Side-chain replacements in a minibinder against a HEAT repeat protein

The target is a HEAT repeat domain-containing protein from a marine sediment metagenome.

Target sequence: MLVEHKKLRSCHTSKIYQALLTAISDKTKALEIRCRALEAAAPLSLPQVKKAITEAYQGNNSKLKISAIYAMGKNCDHCWLPTLLKELASPDTEIRYEAAEACAELGAEEAIPSLKELIADPDIDVQFAAIQALGKIGGNEAKECLEQCLDGPSEAIYQAAEQALRELETWEDPFAFKA

Starting binder sequence: SILTPEERVELRREAIENGLDEEAERILAPDEISDDDPIRLIQKILDRQIEVIAEADERLRREAA

The two are predicted to dock like this:
């Protein structure tokens, strides 16, 4: 309510941030540079950044679309949530992976049912991303999902779920921050 | 480079303010820098600022509880 933890509050007018925005829109720049500029600018709470994310997502370039999904997580604004929830069901494996990570960045409890389904995803990296996202989102529903993973046959899933539960419990135990 | 000379000065200053002076010197000192070099430094600066905000918010949540 008071402060969003993963999102910069102030509007940055520094020339260096404007240089990122210029690079994102400059089609003469290498695609990789444009993607990295978008990802680097993502935490800035600026209308121009949200516009750049939207344009990259809606465009025809698959690499820019994936970078836009990553940027939605770093922008950390709930306006992205409907899009991220849809992309958790994407036929593209890399998009499902990035959407799971972005949902974790948003702390989006609304994603927990979809993330639970991704634990059984055909791709192992998507499975791990979903488990890690549940640990970062936290809450009773996420904890129950992770505990159910401990009953499965996969040792890799068991270890990932155990690690995610340890991370979740760190947030619930204030003495975990003491040195 | 995606930066003008004025923007390089600003980037160096922002990096120093965020405890990244050695990284800034390594990245910005060469006469020729790639387009990617300043982007990586800007990303590090923003990541650092987010960490500071998150630490402050965690302290406030604990004090309110």
């Amino acid at each position: 309510m008071l402060v969003e933890h993963k999102k910069l509050r102030s509007c940055h007018t520094s020339k260096i941030y404007q240089a990122l925005l210029t690079a994102i829109s400059d089609k003469t720049k290498a695609l990789e540079i444009r993607c990295r500029a978008l990802e680097a600018a993502a935490p800035l709470s600026l209308p121009q950044v949200k516009k750049a994310i939207t344009e990259a997502y809606q465009g025809n370039n698959s690499k820019l679309k994936i970078s836009a999904i990553y940027a939605m997580g770093k922008n950390c604004d709930h306006c992205w949530l409907p899009t991220l929830l849809k992309e958790l069901a994407s036929p593209d494996t890399e998009i499902r992976y990035e959407a799971a990570e972005a949902c974790a960045e948003l702390g989006a409890e609304e994603a927990i049912p979809s993330l639970k389904e991704l634990i059984a995803d055909p791709d192992i990296d998507v499975q791990f991303a979903a488990i890690q996202a549940l640990g970062k989102i936290g809450g009773n529903e996420a904890k129950e999902c992770l505990e159910q993973c401990l009953d499965g046959p996969s040792e890799a899933i068991y270890q990932a779920a155990e690690q995610a539960l340890r991370e979740l419990e760190t947030w619930e135990d204030p003495f975990a921050f003491k040195a | 480079s995606i930066l003008t000379p004025e923007e390089r000065v600003e980037l160096r200053r922002e990096a120093i303010e965020n405890g990244l002076d050695e990284e800034a010197e390594r990245i910005l000192a060469p006469d020729e820098i790639s387009d990617d070099d300043p982007i990586r430094l800007i990303q590090k600066i923003l990541d650092r600022q987010i960490e500071v905000i998150a630490e402050a918010d965690e302290r406030l949540r604990r004090e309110a509880a």

All structures and binding changes described here are computed predictions, not measurements.

1. The first design carries L60Y, in helix 3 of the binder, where the leucine makes no steady contact with the target. Assessed against the target, the variant shows essentially no change in predicted affinity. The tyrosine finds no lasting partner either, probably because the position lies outside the binding surface. The starting sequence is retained.

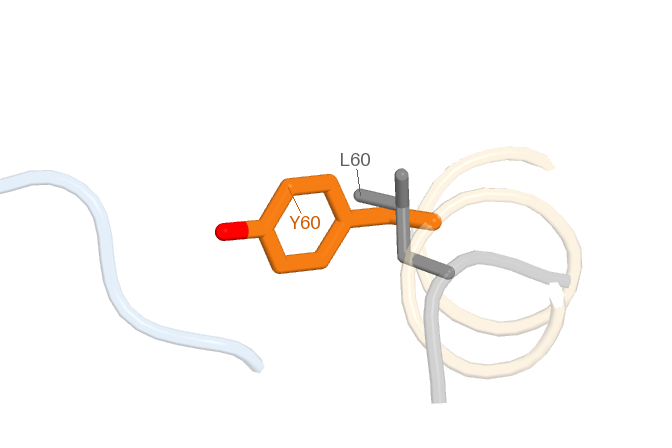
L60Y, with no target residue near enough to draw; close-ups show the old side chain in gray, the new one in orange and target residues in blue. The close-ups each come from a single predicted structure, whose polar contacts are dashed; some don't hold up in repeat predictions, and the text doesn't count them.

2. R62K exchanges one basic side chain for another near the end of helix 3, where the arginine has no consistent target contact. Predicted affinity stands about level with that of the starting design. The lysine only grazes target F175, apparently too lightly to matter, and is not kept.

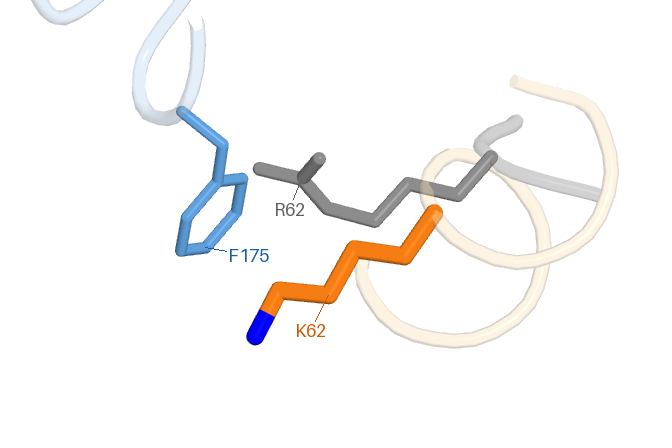
R62K beside target F175, with the old binder laid onto the new pose.

3. R61S shortens the neighboring arginine, which also has no regular partner on the target. According to the prediction, the binder is no better or worse at holding the target. The serine makes no steady contact, suggesting that neither length nor charge here contributes much to the interface. R61 stays.

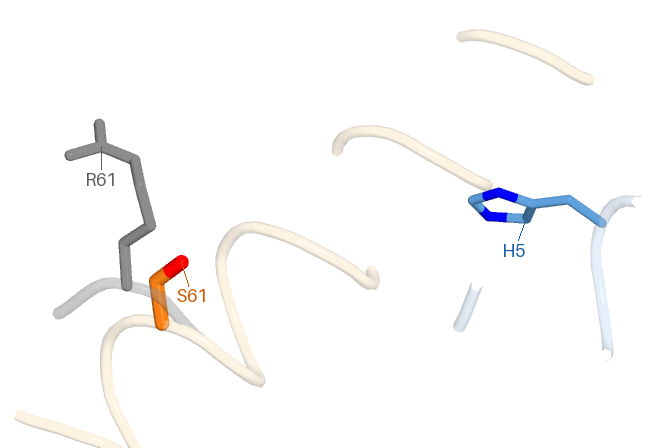
R61S, shown with target H5.

4. E14I alters a helix 1 glutamate that lies against target I16 and hydrogen-bonds to target Y17. The variant shows a computed loss in affinity. The isoleucine rests on target H12 instead, and both earlier contacts are gone. Its branched, nonpolar side chain cannot form the hydrogen bond and may fit less well against I16. E14 is retained.

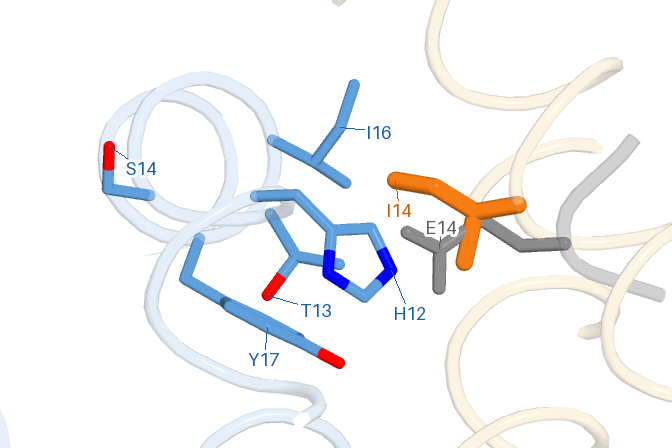
E14I among target H12, T13, S14, I16 and Y17.

5. Q49K replaces a helix 3 glutamine that only brushes target L8, H12 and Y17. Predicted affinity rises above that of the starting design. The lysine packs against H12, and its longer, flexible chain plausibly spans a gap that glutamine leaves partly open. This variant becomes the best design so far.

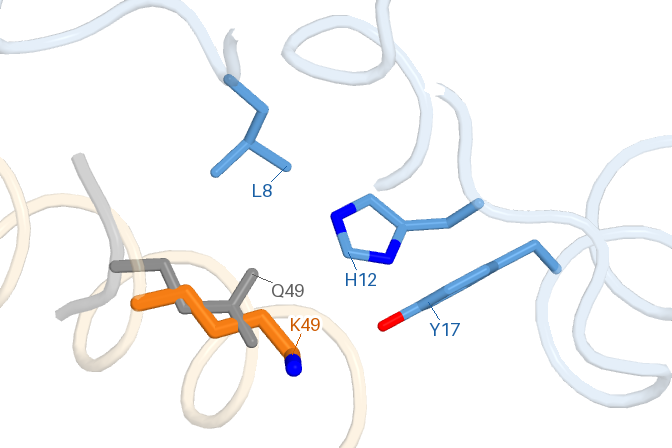
Q49K with target L8, H12 and Y17.

6. E7D/E10Q changes two glutamates in helix 1. Binder E7 packs against target K15, while binder E10 hydrogen-bonds to target S14 and contacts target I16. According to the prediction, the pair makes the binder worse at holding the target than the best design so far. D7 only skims target K15, I16 and A19, and Q10 keeps the I16 contact without the hydrogen bond. Shorter reach at position 7 or the lost bond at position 10 could be responsible, but this design does not separate them. Neither replacement is kept.

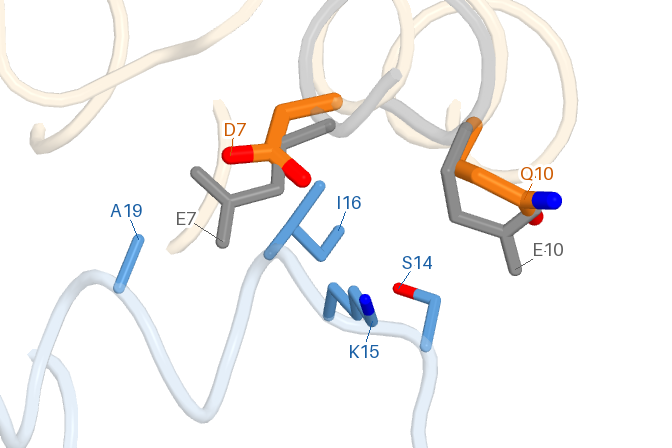
E7D/E10Q with target S14, K15, I16 and A19.

7. D36L replaces a helix 3 aspartate that contacts target I33 and R36 and forms a salt bridge with that arginine. The modelled result is a gain in affinity. The leucine lies against target E32, I33 and R36, although binder D35 no longer packs against target K29. Covering I33 and the aliphatic parts of the charged side chains may be worth more than the salt bridge, since exposed ion pairs compete with water. Removing a negative charge near E32 may also help. D36L joins Q49K in the best design so far.

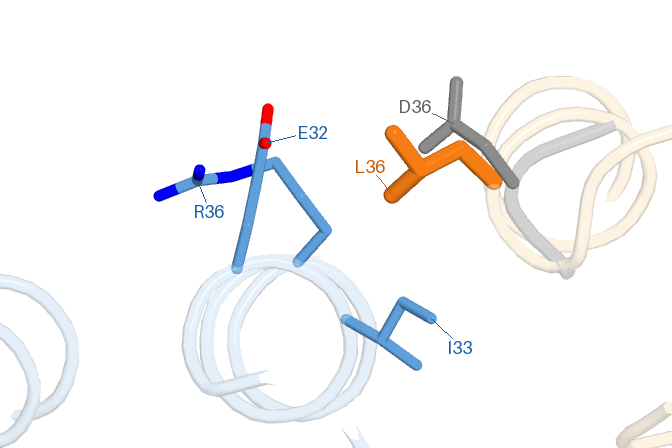
D36L against target E32, I33 and R36.

8. E10A trims the binder glutamate that hydrogen-bonds to target S14 and rests on target I16. Expected affinity falls below that of the best design so far. Alanine cannot make the bond and hardly reaches I16. Elsewhere, binder I39 gains contact with target I33 and binder L46 with target P43, evidently without making up the loss. Because this replacement is made alone, it supports a role for the glutamate's reach and polar tip, and E10 stays.

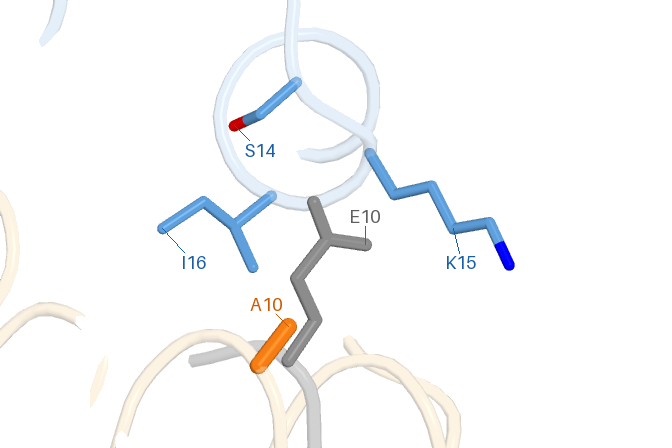
E10A with target S14, K15 and I16.

9. I50N puts a small amide in place of a helix 3 isoleucine that sits against target L8 and P43. The prediction has the binder holding the target less well. The asparagine keeps only a glancing contact with P43. Binder L46 now meets that proline, but binder E10 loses contact with target I16 and binder I39 with target L20. A polar group probably suits the nonpolar L8 and P43 surface poorly, and the distant changes suggest that the whole binder shifts. I50 is retained.

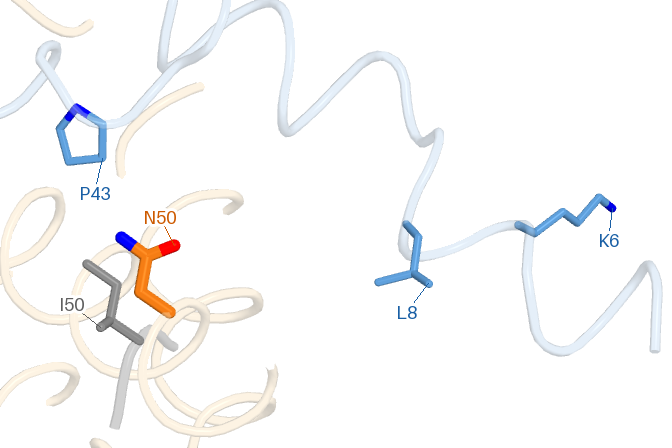
I50N with target K6, L8 and P43.

10. L11A/I42Q changes two hydrophobic binder residues: L11 in helix 1 contacts target I16, and I42 in helix 3 contacts target I16, Y17 and L20. The variant shows a large loss in predicted affinity. No reliable bound arrangement emerges, so new contacts cannot be assigned. Both replacements reduce the nonpolar surface available to I16, which may explain the result, though their individual effects are unresolved. The pair is discarded.

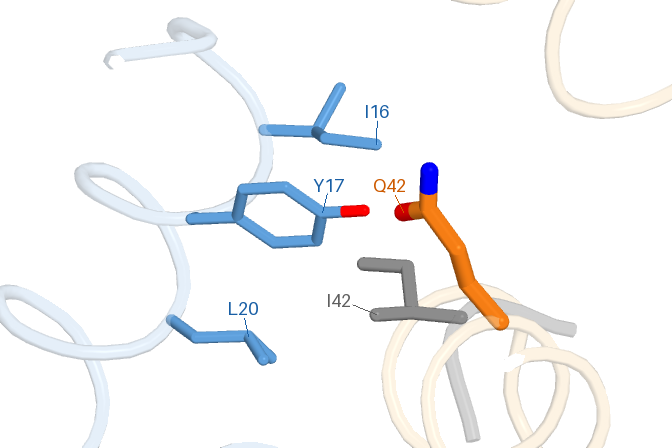
I42Q from L11A/I42Q near target I16, Y17 and L20, with the variant laid onto the earlier design's pose.

11. L11M changes only the binder leucine that meets target I16, keeping the position hydrophobic. Computed affinity stands far below that of the best design so far, and the binder's placement on the target is uncertain. Hydrophobicity alone therefore seems insufficient. Leucine's branched shape may be needed to fit I16 or to support the binder's own helices, although no contacts are available to test either idea. L11 stays.

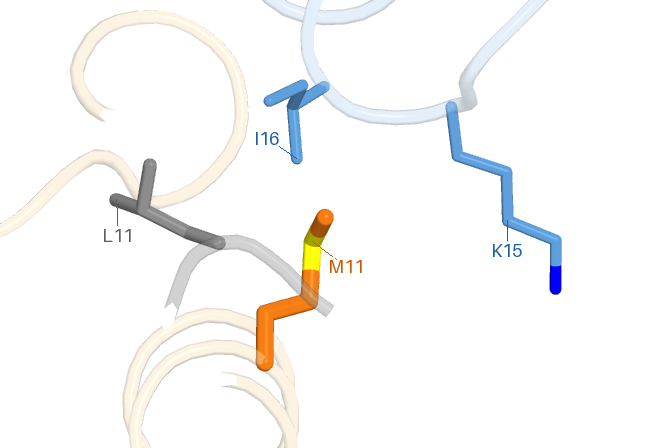
L11M near target K15 and I16, with the variant laid onto the earlier design's pose.

12. I42H introduces an imidazole ring where the binder isoleucine meets target I16, Y17 and L20. According to the prediction, the binder becomes much worse at holding the target, and its bound position cannot be trusted. A flat, polar ring is probably a poor match for this hydrophobic patch. That reading also fits the earlier design containing polar Q42, although its second replacement complicates the comparison. I42 is retained.

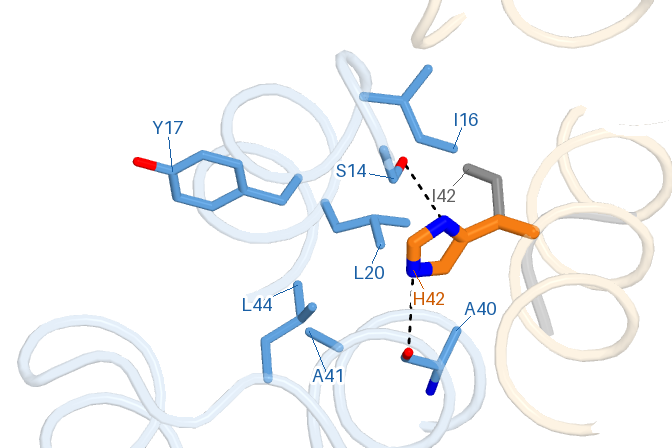
I42H with target S14, I16, Y17, L20, A40, A41 and L44.

13. E7Q/L46I alters both contacting helices. Binder E7 lies along target K15, and binder L46 contacts target L8, Y17 and L44. The variant shows a predicted gain in affinity. Q7 hydrogen-bonds to the backbone of K15 and packs against K15 and A19, while I46 keeps Y17 and L44 and trades L8 for target P43. Binder K49 now reaches L8 and hydrogen-bonds to Y17. Binder E10 gains contact with K15 but loses its bond to target S14, and binder I42 loses contact with Y17. Glutamine preserves glutamate's length while adding a hydrogen-bond donor, and isoleucine's branching may reseat helix 3. Either could contribute, and both are carried forward in the best design so far.

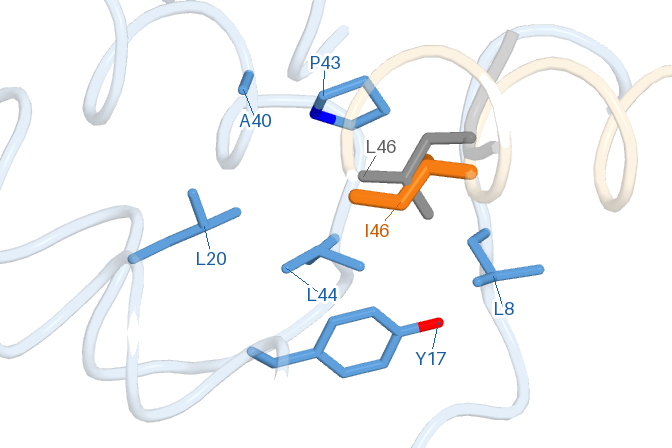
L46I from E7Q/L46I with target L8, Y17, L20, A40, P43 and L44.

14. R8Q/I45V changes binder R8 in helix 1, which has no steady target contact, and binder I45 in helix 3, which only grazes target I16. Predicted affinity drops far below that of the best design so far, with no dependable bound structure. The sparse original contacts do not explain so large an effect. One or both residues may support the binder's fold, but neither is tested alone. Both replacements are dropped.

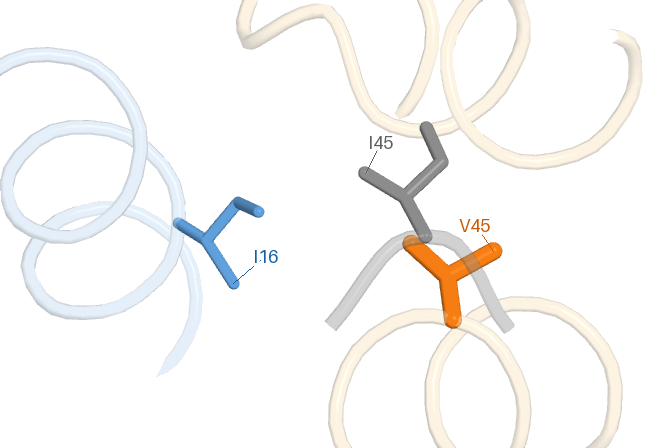
I45V from R8Q/I45V near target I16.

15. D31P places proline in a binder loop, at an aspartate with no persistent target contact. The prediction leaves the binder worse at holding the target. The proline also stays clear of the interface, so direct contacts offer no explanation. Its restricted backbone may disturb the loop that leads into helix 3. D31 stays.

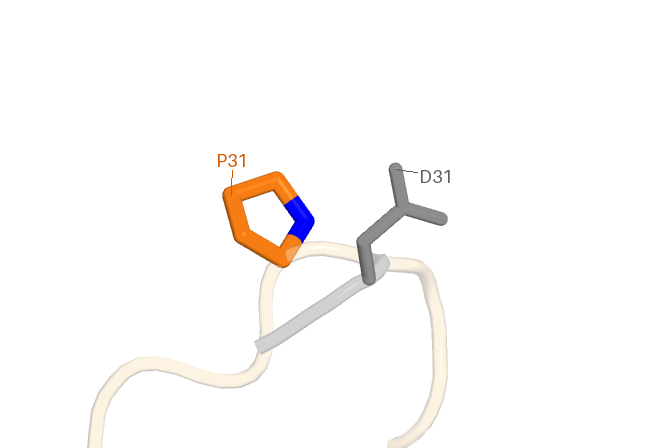
D31P, with no target residue close enough to be drawn.

The best design overall is design 13, which carries E7Q/D36L/L46I/Q49K. It is predicted to bind far better than the starting design, and its interface is modelled with confidence.

Final binder sequence: SILTPEQRVELRREAIENGLDEEAERILAPDEISDLDPIRLIQKIIDRKIEVIAEADERLRREAA

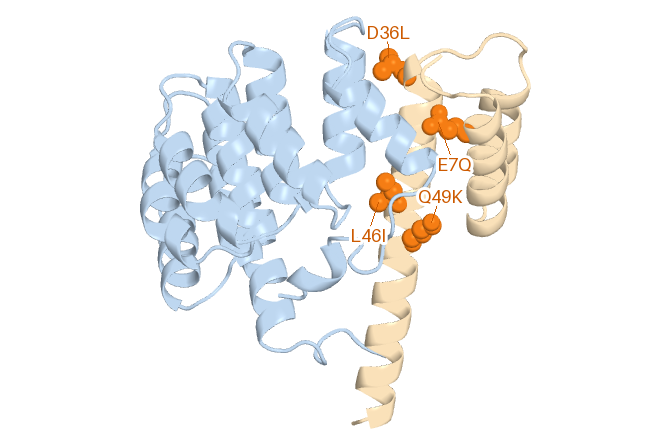
The final complex, with the target in pale blue, the binder in pale orange and side chains that differ from the start as orange spheres.

The predictions favor a binder that covers the target's hydrophobic surface with closely fitting aliphatic side chains. Binder L11 and I42 meet target I16, and binder I39 and I42 cover target L20. Binder I46 lies against target Y17, P43 and L44, and binder I50 against target L8 and P43. At binder position 36, leucine is preferred to aspartate despite the loss of a salt bridge.

Around this center, the predictions favor long polar side chains that also pack. Binder E10 and E14 lie against target I16, and binder K49 contacts target L8 and hydrogen-bonds to target Y17. Binder Q7, tested only together with I46, bonds to the backbone of target K15. Binder D35 forms a salt bridge with target K29, though its contribution is untested.

The predictions argue against polar residues at binder positions 42 and 50, methionine at 11, alanine at 10 and isoleucine at 14. They also disfavor proline at 31 and the R8Q/I45V pair, even though these positions make little or no target contact. The replacements tried at binder positions 60 to 62 leave expected affinity about the same.